Student: Which surface does this 90-residue minibinder cover on its target, a tetratricopeptide repeat-containing protein from Saccharomonospora viridis?

Target: MLQGADHPSALVTRANLASVLRDLGQLDQARTEFEAVLDIETELQGADHPSTLVTRANLASVLRDLGQLDQARAEFEAVLATRTELLGADHPSTLATRHNLAGVLRDLGQLDQARAEFEAVLATRTELLGADHPSTLATRAKLATVLQELGLGDEQNA

Starting binder: MTKEEKEKLKKKFVEDRGKEKLDEEYEDFYEAKSAAGNRIALAYILWFEEDEEFAEKLEKLLEEINNSKEKDFKKVIKKAKKVLDEYFKQ

In silico complex, binder last:
């Protein structure tokens, strides 16, 4: 059997299974499980603990998938603020959070802000990881989609 | 999940092994541990009804990953890759 329910590794295992539920399209169940894990992690380790931040980002992603975009935005903004303070603006986890927040901004129809965020992440990922890195390519693809929605598709060579 | 959907996911899992999601260069230990655990948990869900012995190995790997410390993490990931490679006969 797994370690006791309150042990941090048991909570991470529970979060892993919630992530699989999300991948399988069981979004309501994934949300419920991530919320339960998050409540316990927050009590045991605090909202800003690195493990808790991972759970918070995963929950925000599920909220986005469910169309709960204002809640997803708020949680990604909170995680981004904490990761920026603790890890720095250029840290891979901070950049990933910023990339996901830009995606939520796009879904909300805030295309100018989404563009600005994707451009900033793309510039930093290009400098630190290179133009051909999978993370850089992913951000470039998302930026291209936003530019197309803005009617700026001819400028895709950014 | 339908049998057809499950077989599609199993095929993609085997194909994606070469993308080395267990190997991805994560500078944040907690993100790396989460990603590795998610991949092992996915394999567990996809194979547990079909191969109990493999499922037991995956469950043990998941516990090892989630109990790992940063200093031991590369060793645990190397073990996980070996278990997957042996089962799928890379």
């Amino acid at each position: 059997m797994l370690q006791g329910a309150d042990h941090p590794s048991a909570l991470v295992t529970r979060a892993n299974l919630a992530s699989v539920l999300r991948d399988l399209g069981q979004l309501d169940q994934a949300r419920t499980e991530f919320e339960a894990v998050l409540d316990i992690e927050t009590e045991l380790q605090g909202a800003d603990h690195p493990s808790t931040l991972v759970t918070r980002a995963n929950l925000a992603s599920v909220l986005r998938d469910l169309g709960q975009l204002d809640q997803a935005r708020a949680e990604f903004e909170a995680v981004l603020a904490t990761r920026t303070e603790l890890l720095g603006a250029d840290h891979p986890s901070t950049l990933a959070t910023r990339h996901n927040l830009a995606g939520v901004l796009r879904d909300l129809g805030q295309l100018d802000q989404a563009r600005a965020e994707f451009e900033a992440v793309l510039a930093t990922r290009t400098e630190l990881l290179g133009a051909d890195h999978p993370s850089t390519l992913a951000t470039r693809a998302k930026l291209a989609t936003v530019l197309q929605e803005l009617g700026l598709g001819d400028e895709q060579n950014a | 999940m339908t049998k057809e959907e499950k077989e599609k996911l199993k095929k993609k899992f085997v194909e994606d092994r070469g993308k080395e999601k267990l190997d991805e260069e994560y500078e944040d230990f907690y993100e790396a541990k989460s990603a590795a655990g998610n991949r092992i948990a996915l394999a567990y869900i996809l194979w547990f009804e079909e191969d109990e012995e493999f499922a037991e190995k995956l469950e043990k790997l998941l516990e090892e990953i989630n109990n790992s410390k940063e200093k031991d993490f590369k060793k645990v990931i190397k073990k996980a890759k070996k278990v997957l490679d042996e089962y799928f006969k890379q």

Tutor: A mostly helical face, running from the target's Thr13, Asn16 and Val20 past Pro50 and Val54 to Arg83 and Ser93. The binder meets it mainly with helices 2 and 3. All structures and outcomes here come from computed comparisons, not measurements.

Student: Would you expect the binder replacements Asn38Gln, Ala41Tyr and Leu42Val to destabilise the complex?

Tutor: Yes, probably severely. In the parent, the best design so far, Asn38 hydrogen-bonds to the target's Asn16, Ala41 rests against that residue, and Leu42 meets Val20. The variant has no reliable pose; larger side chains may crowd Asn16.

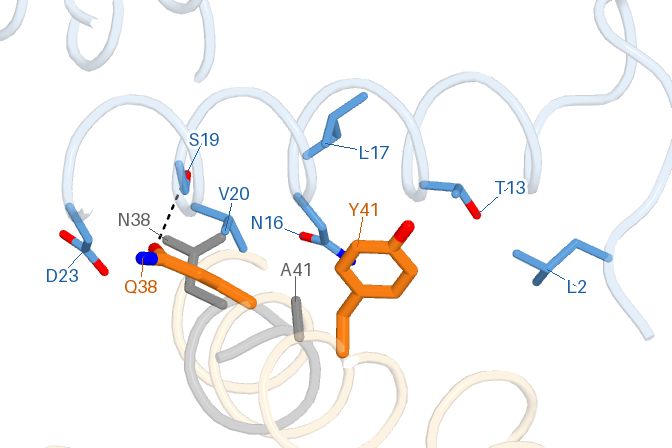
Asn38Gln and Ala41Tyr near target Asn16, Ser19 and Val20, with old side chains gray, new ones orange and target residues blue. Each close-up shows one of several predicted models, with close polar atoms joined by dashes; only those that persist from model to model count as bonds in the text.

Student: With Tyr30Ala, Ala41Gly and Leu42Phe, is binding stronger or weaker?

Tutor: Predicted to be much weaker, with no dependable placement. Alanine removes the ring lying against the target's His49, Pro50 and Ser51, and glycine may loosen helix 2.

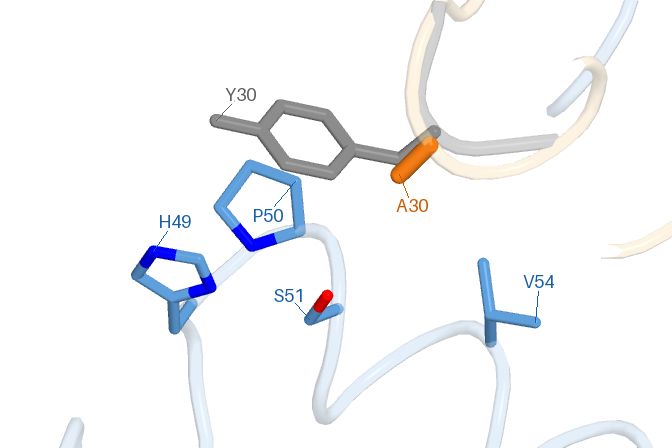
Tyr30Ala, overlaid on the parent's pose, near target His49, Pro50 and Ser51.

Student: Are Gly37Pro, Asn38Asp and Glu63Lys likely to hurt the interaction?

Tutor: Yes, the predicted harm is large, and the pose uncertain. Proline tends to disrupt helices, and aspartate cannot donate hydrogen bonds as Asn38 can beside the target's Asn16.

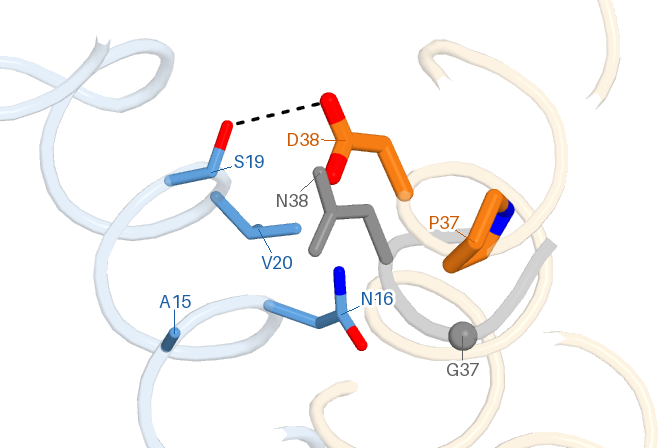
Asn38Asp and Gly37Pro near target Asn16 and Ser19.

Student: Should Asp28Ala, Tyr30Ile, Leu42Phe and Ile45Gly destabilise the complex?

Tutor: Yes, greatly, in the prediction. No trustworthy pose emerges, perhaps because so much goes at once: Asp28's hydrogen bond to the target's Ser93, the ring at 30, and Ile45's cover over target Val20.

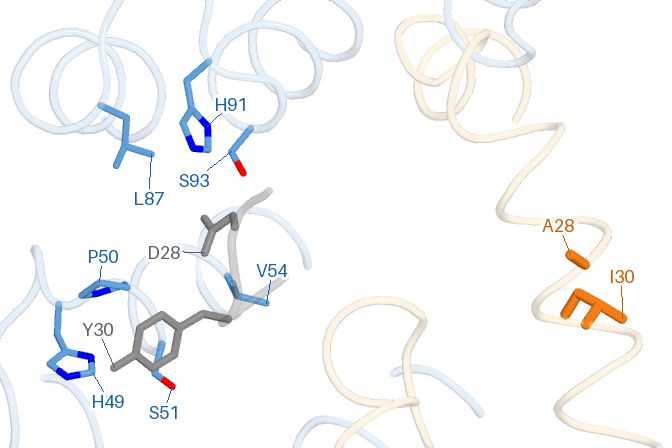
Tyr30Ile and Asp28Ala, overlaid on the parent's pose, near target Pro50 and Ser93.

Student: Stronger or weaker with Ala41Ile, Leu42Val, Leu62Gly and Asn66Asp?

Tutor: Far weaker, as modelled, and the binder's position is unresolved. In the parent, Leu62 touches the target's Thr13, while Asn66 hydrogen-bonds to Thr13 and Asn16. Removing leucine's bulk and adding a charge could spoil that patch.

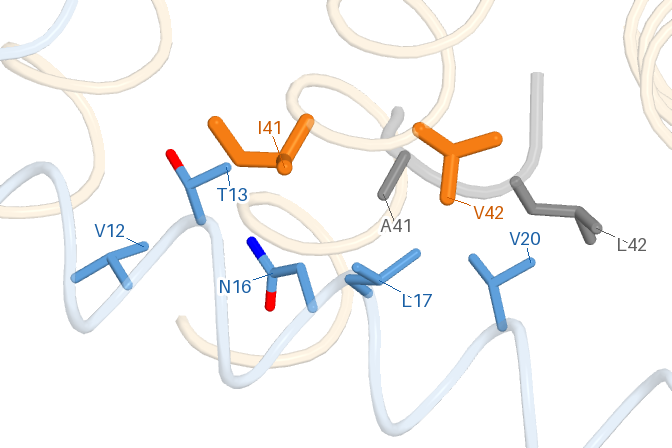
Ala41Ile and Leu42Val near target Asn16 and Val20.

Student: Do Tyr30Glu, Ile45Val and Glu63Lys hurt the interaction?

Tutor: Yes, they likely do. Glu30 keeps the target's Pro50 but loses His49 and Ser51, suggesting a ring covers them better. Val45 still reaches target Val20, while Lys63 has no lasting contact. The binder's Glu31 also leaves Val54, and Ser34 loses its backbone hydrogen bond to Asn16.

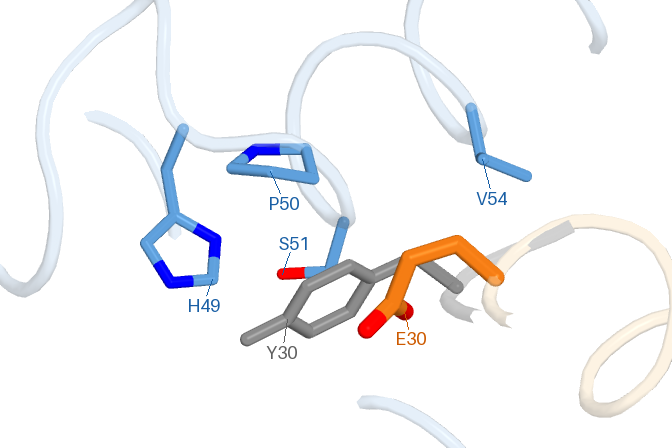
Tyr30Glu near target His49, Pro50 and Ser51.

Student: Would you expect Asp28Leu, Asn38Ser, Leu42Ile and Asn66Asp to destabilise the complex?

Tutor: Yes, probably by a lot. Both asparagines bonded to the target's Asn16 change, and leucine's side chain cannot hydrogen-bond to Ser93. With no convincing pose, their separate effects are unclear.

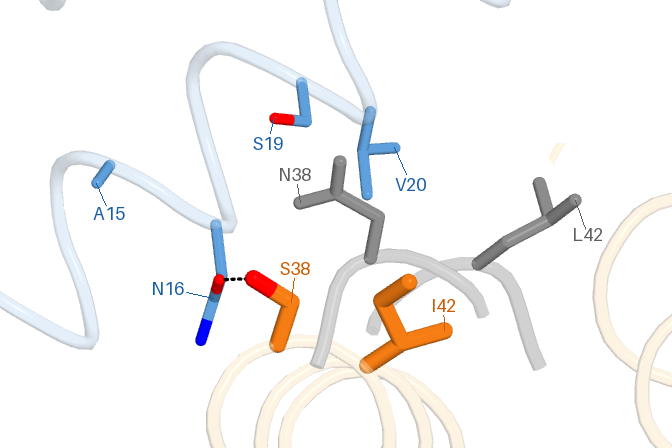
Asn38Ser and Leu42Ile near target Asn16, Ser19 and Val20.

Student: Is binding stronger or weaker with Glu27Val, Glu31Lys, Gly37Tyr and Asn38Gln?

Tutor: Much weaker, by prediction, without a settled pose. Glu31 forms a salt bridge with the target's Arg83, which lysine would likely repel. Tyrosine also adds bulk where Gly37 only grazes target Asn16.

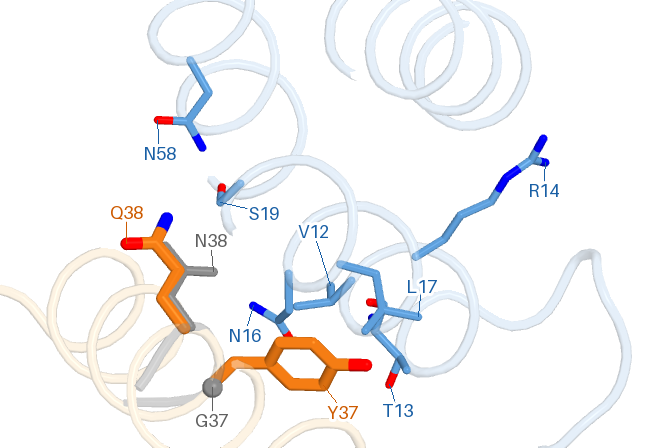
Asn38Gln and Gly37Tyr, overlaid on the parent's pose, near target Asn16 and Ser19.

Student: Are Asp28Gln, Glu31Val and Asn66Ser likely to harm the interaction?

Tutor: Yes, heavily, and the modelled placement is unreliable. Valine cannot pair with the target's Arg83, and serine may be too short to bridge Thr13 and Asn16.

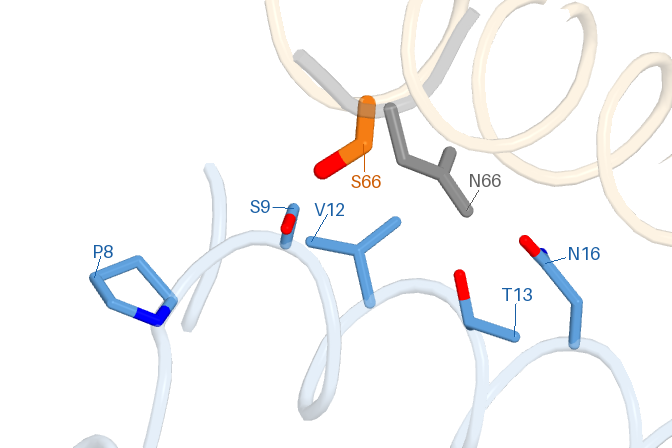
Asn66Ser near target Val12, Thr13 and Asn16.

Student: Should Asp28Ser, Glu63Gln and Asn66Gly destabilise the complex?

Tutor: Yes, it is likely less stable. Ser28 only brushes the target's His91 and Ser93, and Gly66 loses the hydrogen bonds to Thr13 and Asn16. New contacts, including Gln63 against target Ser9 and a Glu31 hydrogen bond to Ser93, apparently fail to compensate.

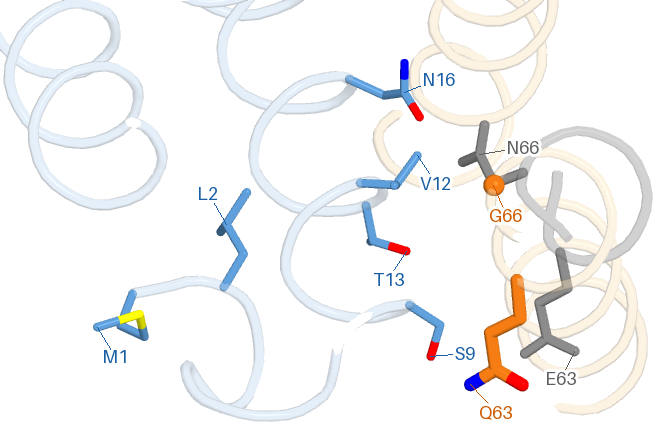
Asn66Gly and Glu63Gln near target Ser9, Thr13 and Asn16.

Student: Stronger or weaker with Arg17His, Tyr30Phe, Ile45His and Phe48Lys?

Tutor: Predicted stronger, so this becomes the parent. Phe30 keeps a ring against the target's Pro50 and Ser51. His45 reaches Leu24 as well as Val20, plausibly covering more hydrophobic surface. Binder positions 17 and 48 make no consistent contact before or after, and no single replacement can take the credit.

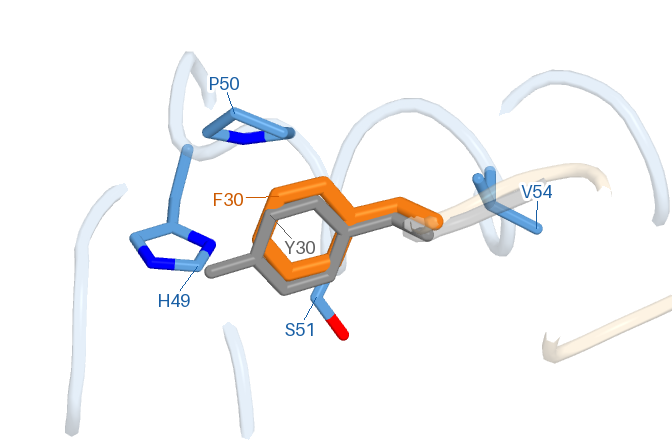
Tyr30Phe near target His49, Pro50 and Ser51.

Student: Do Leu62His and Asn66Trp hurt the interaction?

Tutor: Yes, the expected loss is large, with no credible pose. Leu62 is only lightly engaged in this parent, but Asn66 still bonds to the target's Thr13 and Asn16, an arrangement bulky tryptophan probably cannot reproduce.

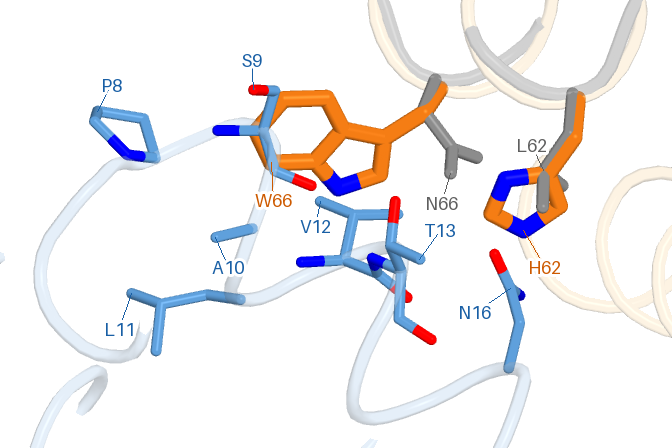
Asn66Trp and Leu62His, overlaid on the parent's pose, near target Val12, Thr13 and Asn16.

Student: Would you expect Tyr26Ile, Asp28Tyr and Glu31Phe to destabilise the complex?

Tutor: Yes, probably sharply. Tyr28 spreads over the target's Pro50, Leu87 and His91 but gives up the Ser93 hydrogen bond. Phe31 loses the Arg83 salt bridge, and Ile26 stays off the target. Extra packing seems a poor trade for those polar links.

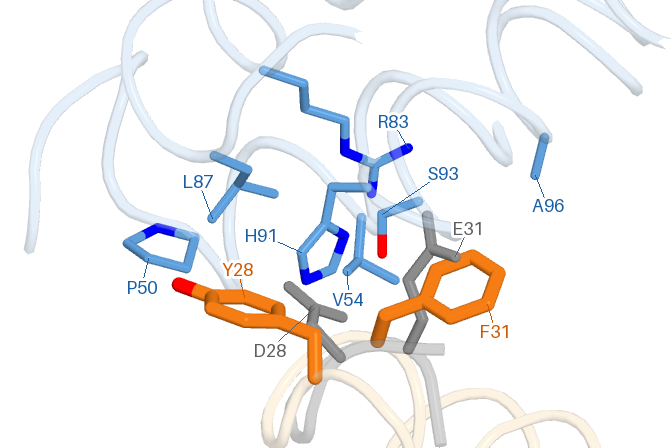
Asp28Tyr and Glu31Phe near target Pro50, Arg83, His91 and Ser93.

Student: With Glu24Lys and Asn38Tyr, is binding stronger or weaker?

Tutor: Far weaker in the prediction, which finds no firm placement. Glu24 merely skims the target's His133, whereas Asn38 now hydrogen-bonds to both Asn16 and Ser19, making its replacement the likelier cause.

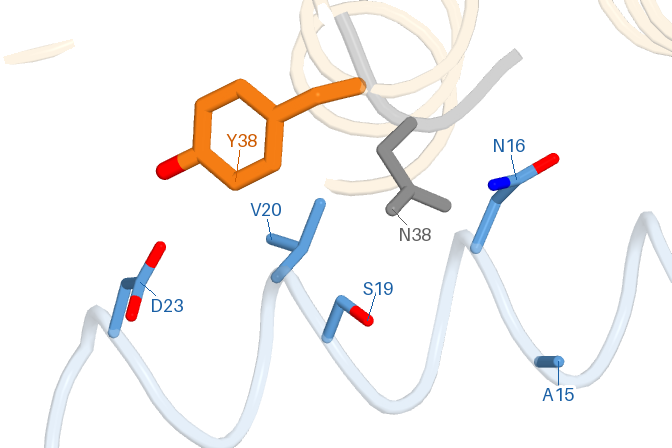
Asn38Tyr near target Asn16, Ser19 and Val20.

Student: Are Glu24Arg, Glu27Arg, Asn38Leu and Asn67Val likely to hurt the interaction?

Tutor: Yes, the modelled damage is severe and the pose doubtful. Leucine approximates Asn38's size but cannot make its hydrogen bonds. The other replaced residues have only glancing contacts with the target.

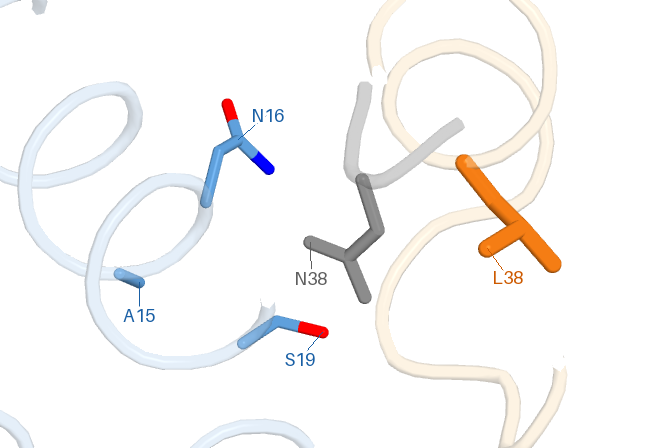
Asn38Leu, overlaid on the parent's pose, near target Ala15, Asn16 and Ser19.

Student: Should Glu27Met and Glu31Asp destabilise the complex?

Tutor: No, it is likely stabilised, and both carry forward. Asp31 keeps the salt bridge to the target's Arg83 and sits against Val54, so a shorter acid may fit better. Met27, like the glutamate, hardly meets target Pro92, and the binder's Asp28 loses its packing against His91.

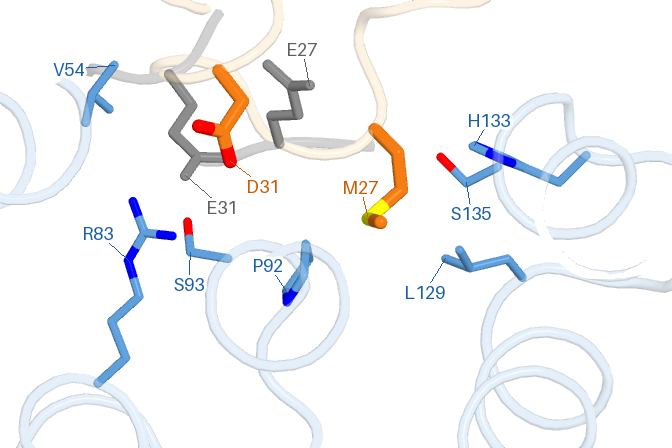
Glu31Asp and Glu27Met near target Val54, Arg83 and Pro92.

Student: Stronger or weaker with Lys21Pro, Ser34Asn and Tyr44Leu?

Tutor: Predicted stronger, and all are kept. Asn34 retains serine's hydrogen bond to the target's Asn58 and adds contact with Val54, plausibly through its greater reach. Binder positions 21 and 44 stay off the target, so contacts cannot explain any contribution from them.

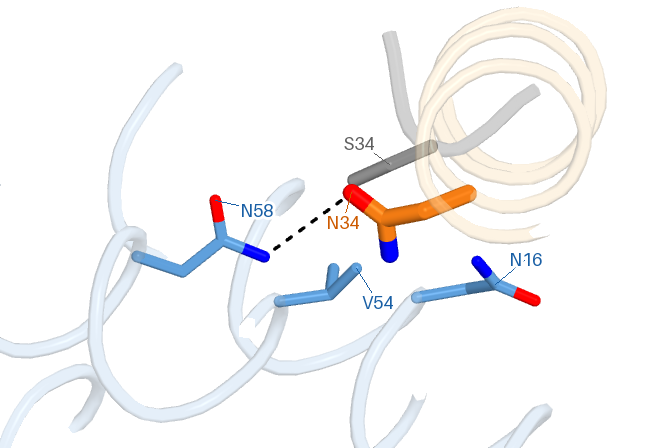
Ser34Asn near target Asn16, Val54 and Asn58.

Student: Which design is best overall?

Tutor: That last variant, predicted to be far better than the start, with a confidently modelled interface.

Final binder: MTKEEKEKLKKKFVEDHGKEPLDEEYMDFFDAKNAAGNRIALALHLWKEEDEEFAEKLEKLLEEINNSKEKDFKKVIKKAKKVLDEYFKQ

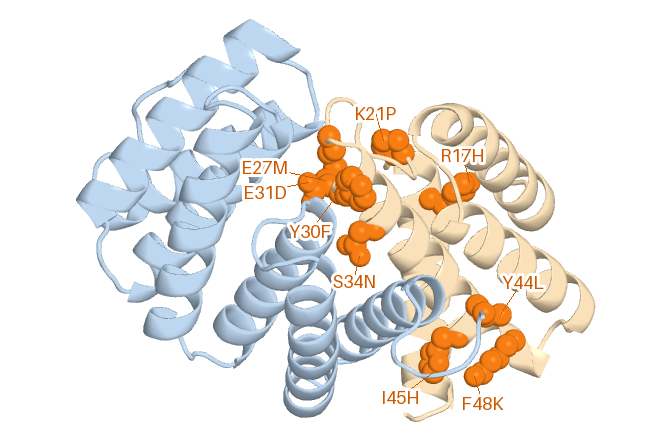
The final complex, with the target pale blue, the binder pale orange and side chains differing from the start as orange spheres.

Student: What does this target want from a binder?

Tutor: The predictions favor compact polar side chains: Asn38 bonding to the target's Asn16 and Ser19, Asn66 to Thr13 and Asn16, Asn34 to Asn58, and Asp31 to Arg83 and Ser93. Around them, they favor packing: an aromatic ring at 30 against the target's His49, Pro50 and Ser51, small Ala41 against Asn16, Leu42 on Val20, and His45 across Val20 and Leu24.

They disfavor replacing Asn38 or Asn66, removing the negative charge at 31 or the ring at 30, and adding bulk beside the target's Asn16. Since replacements always come in groups here, each preference remains an inference.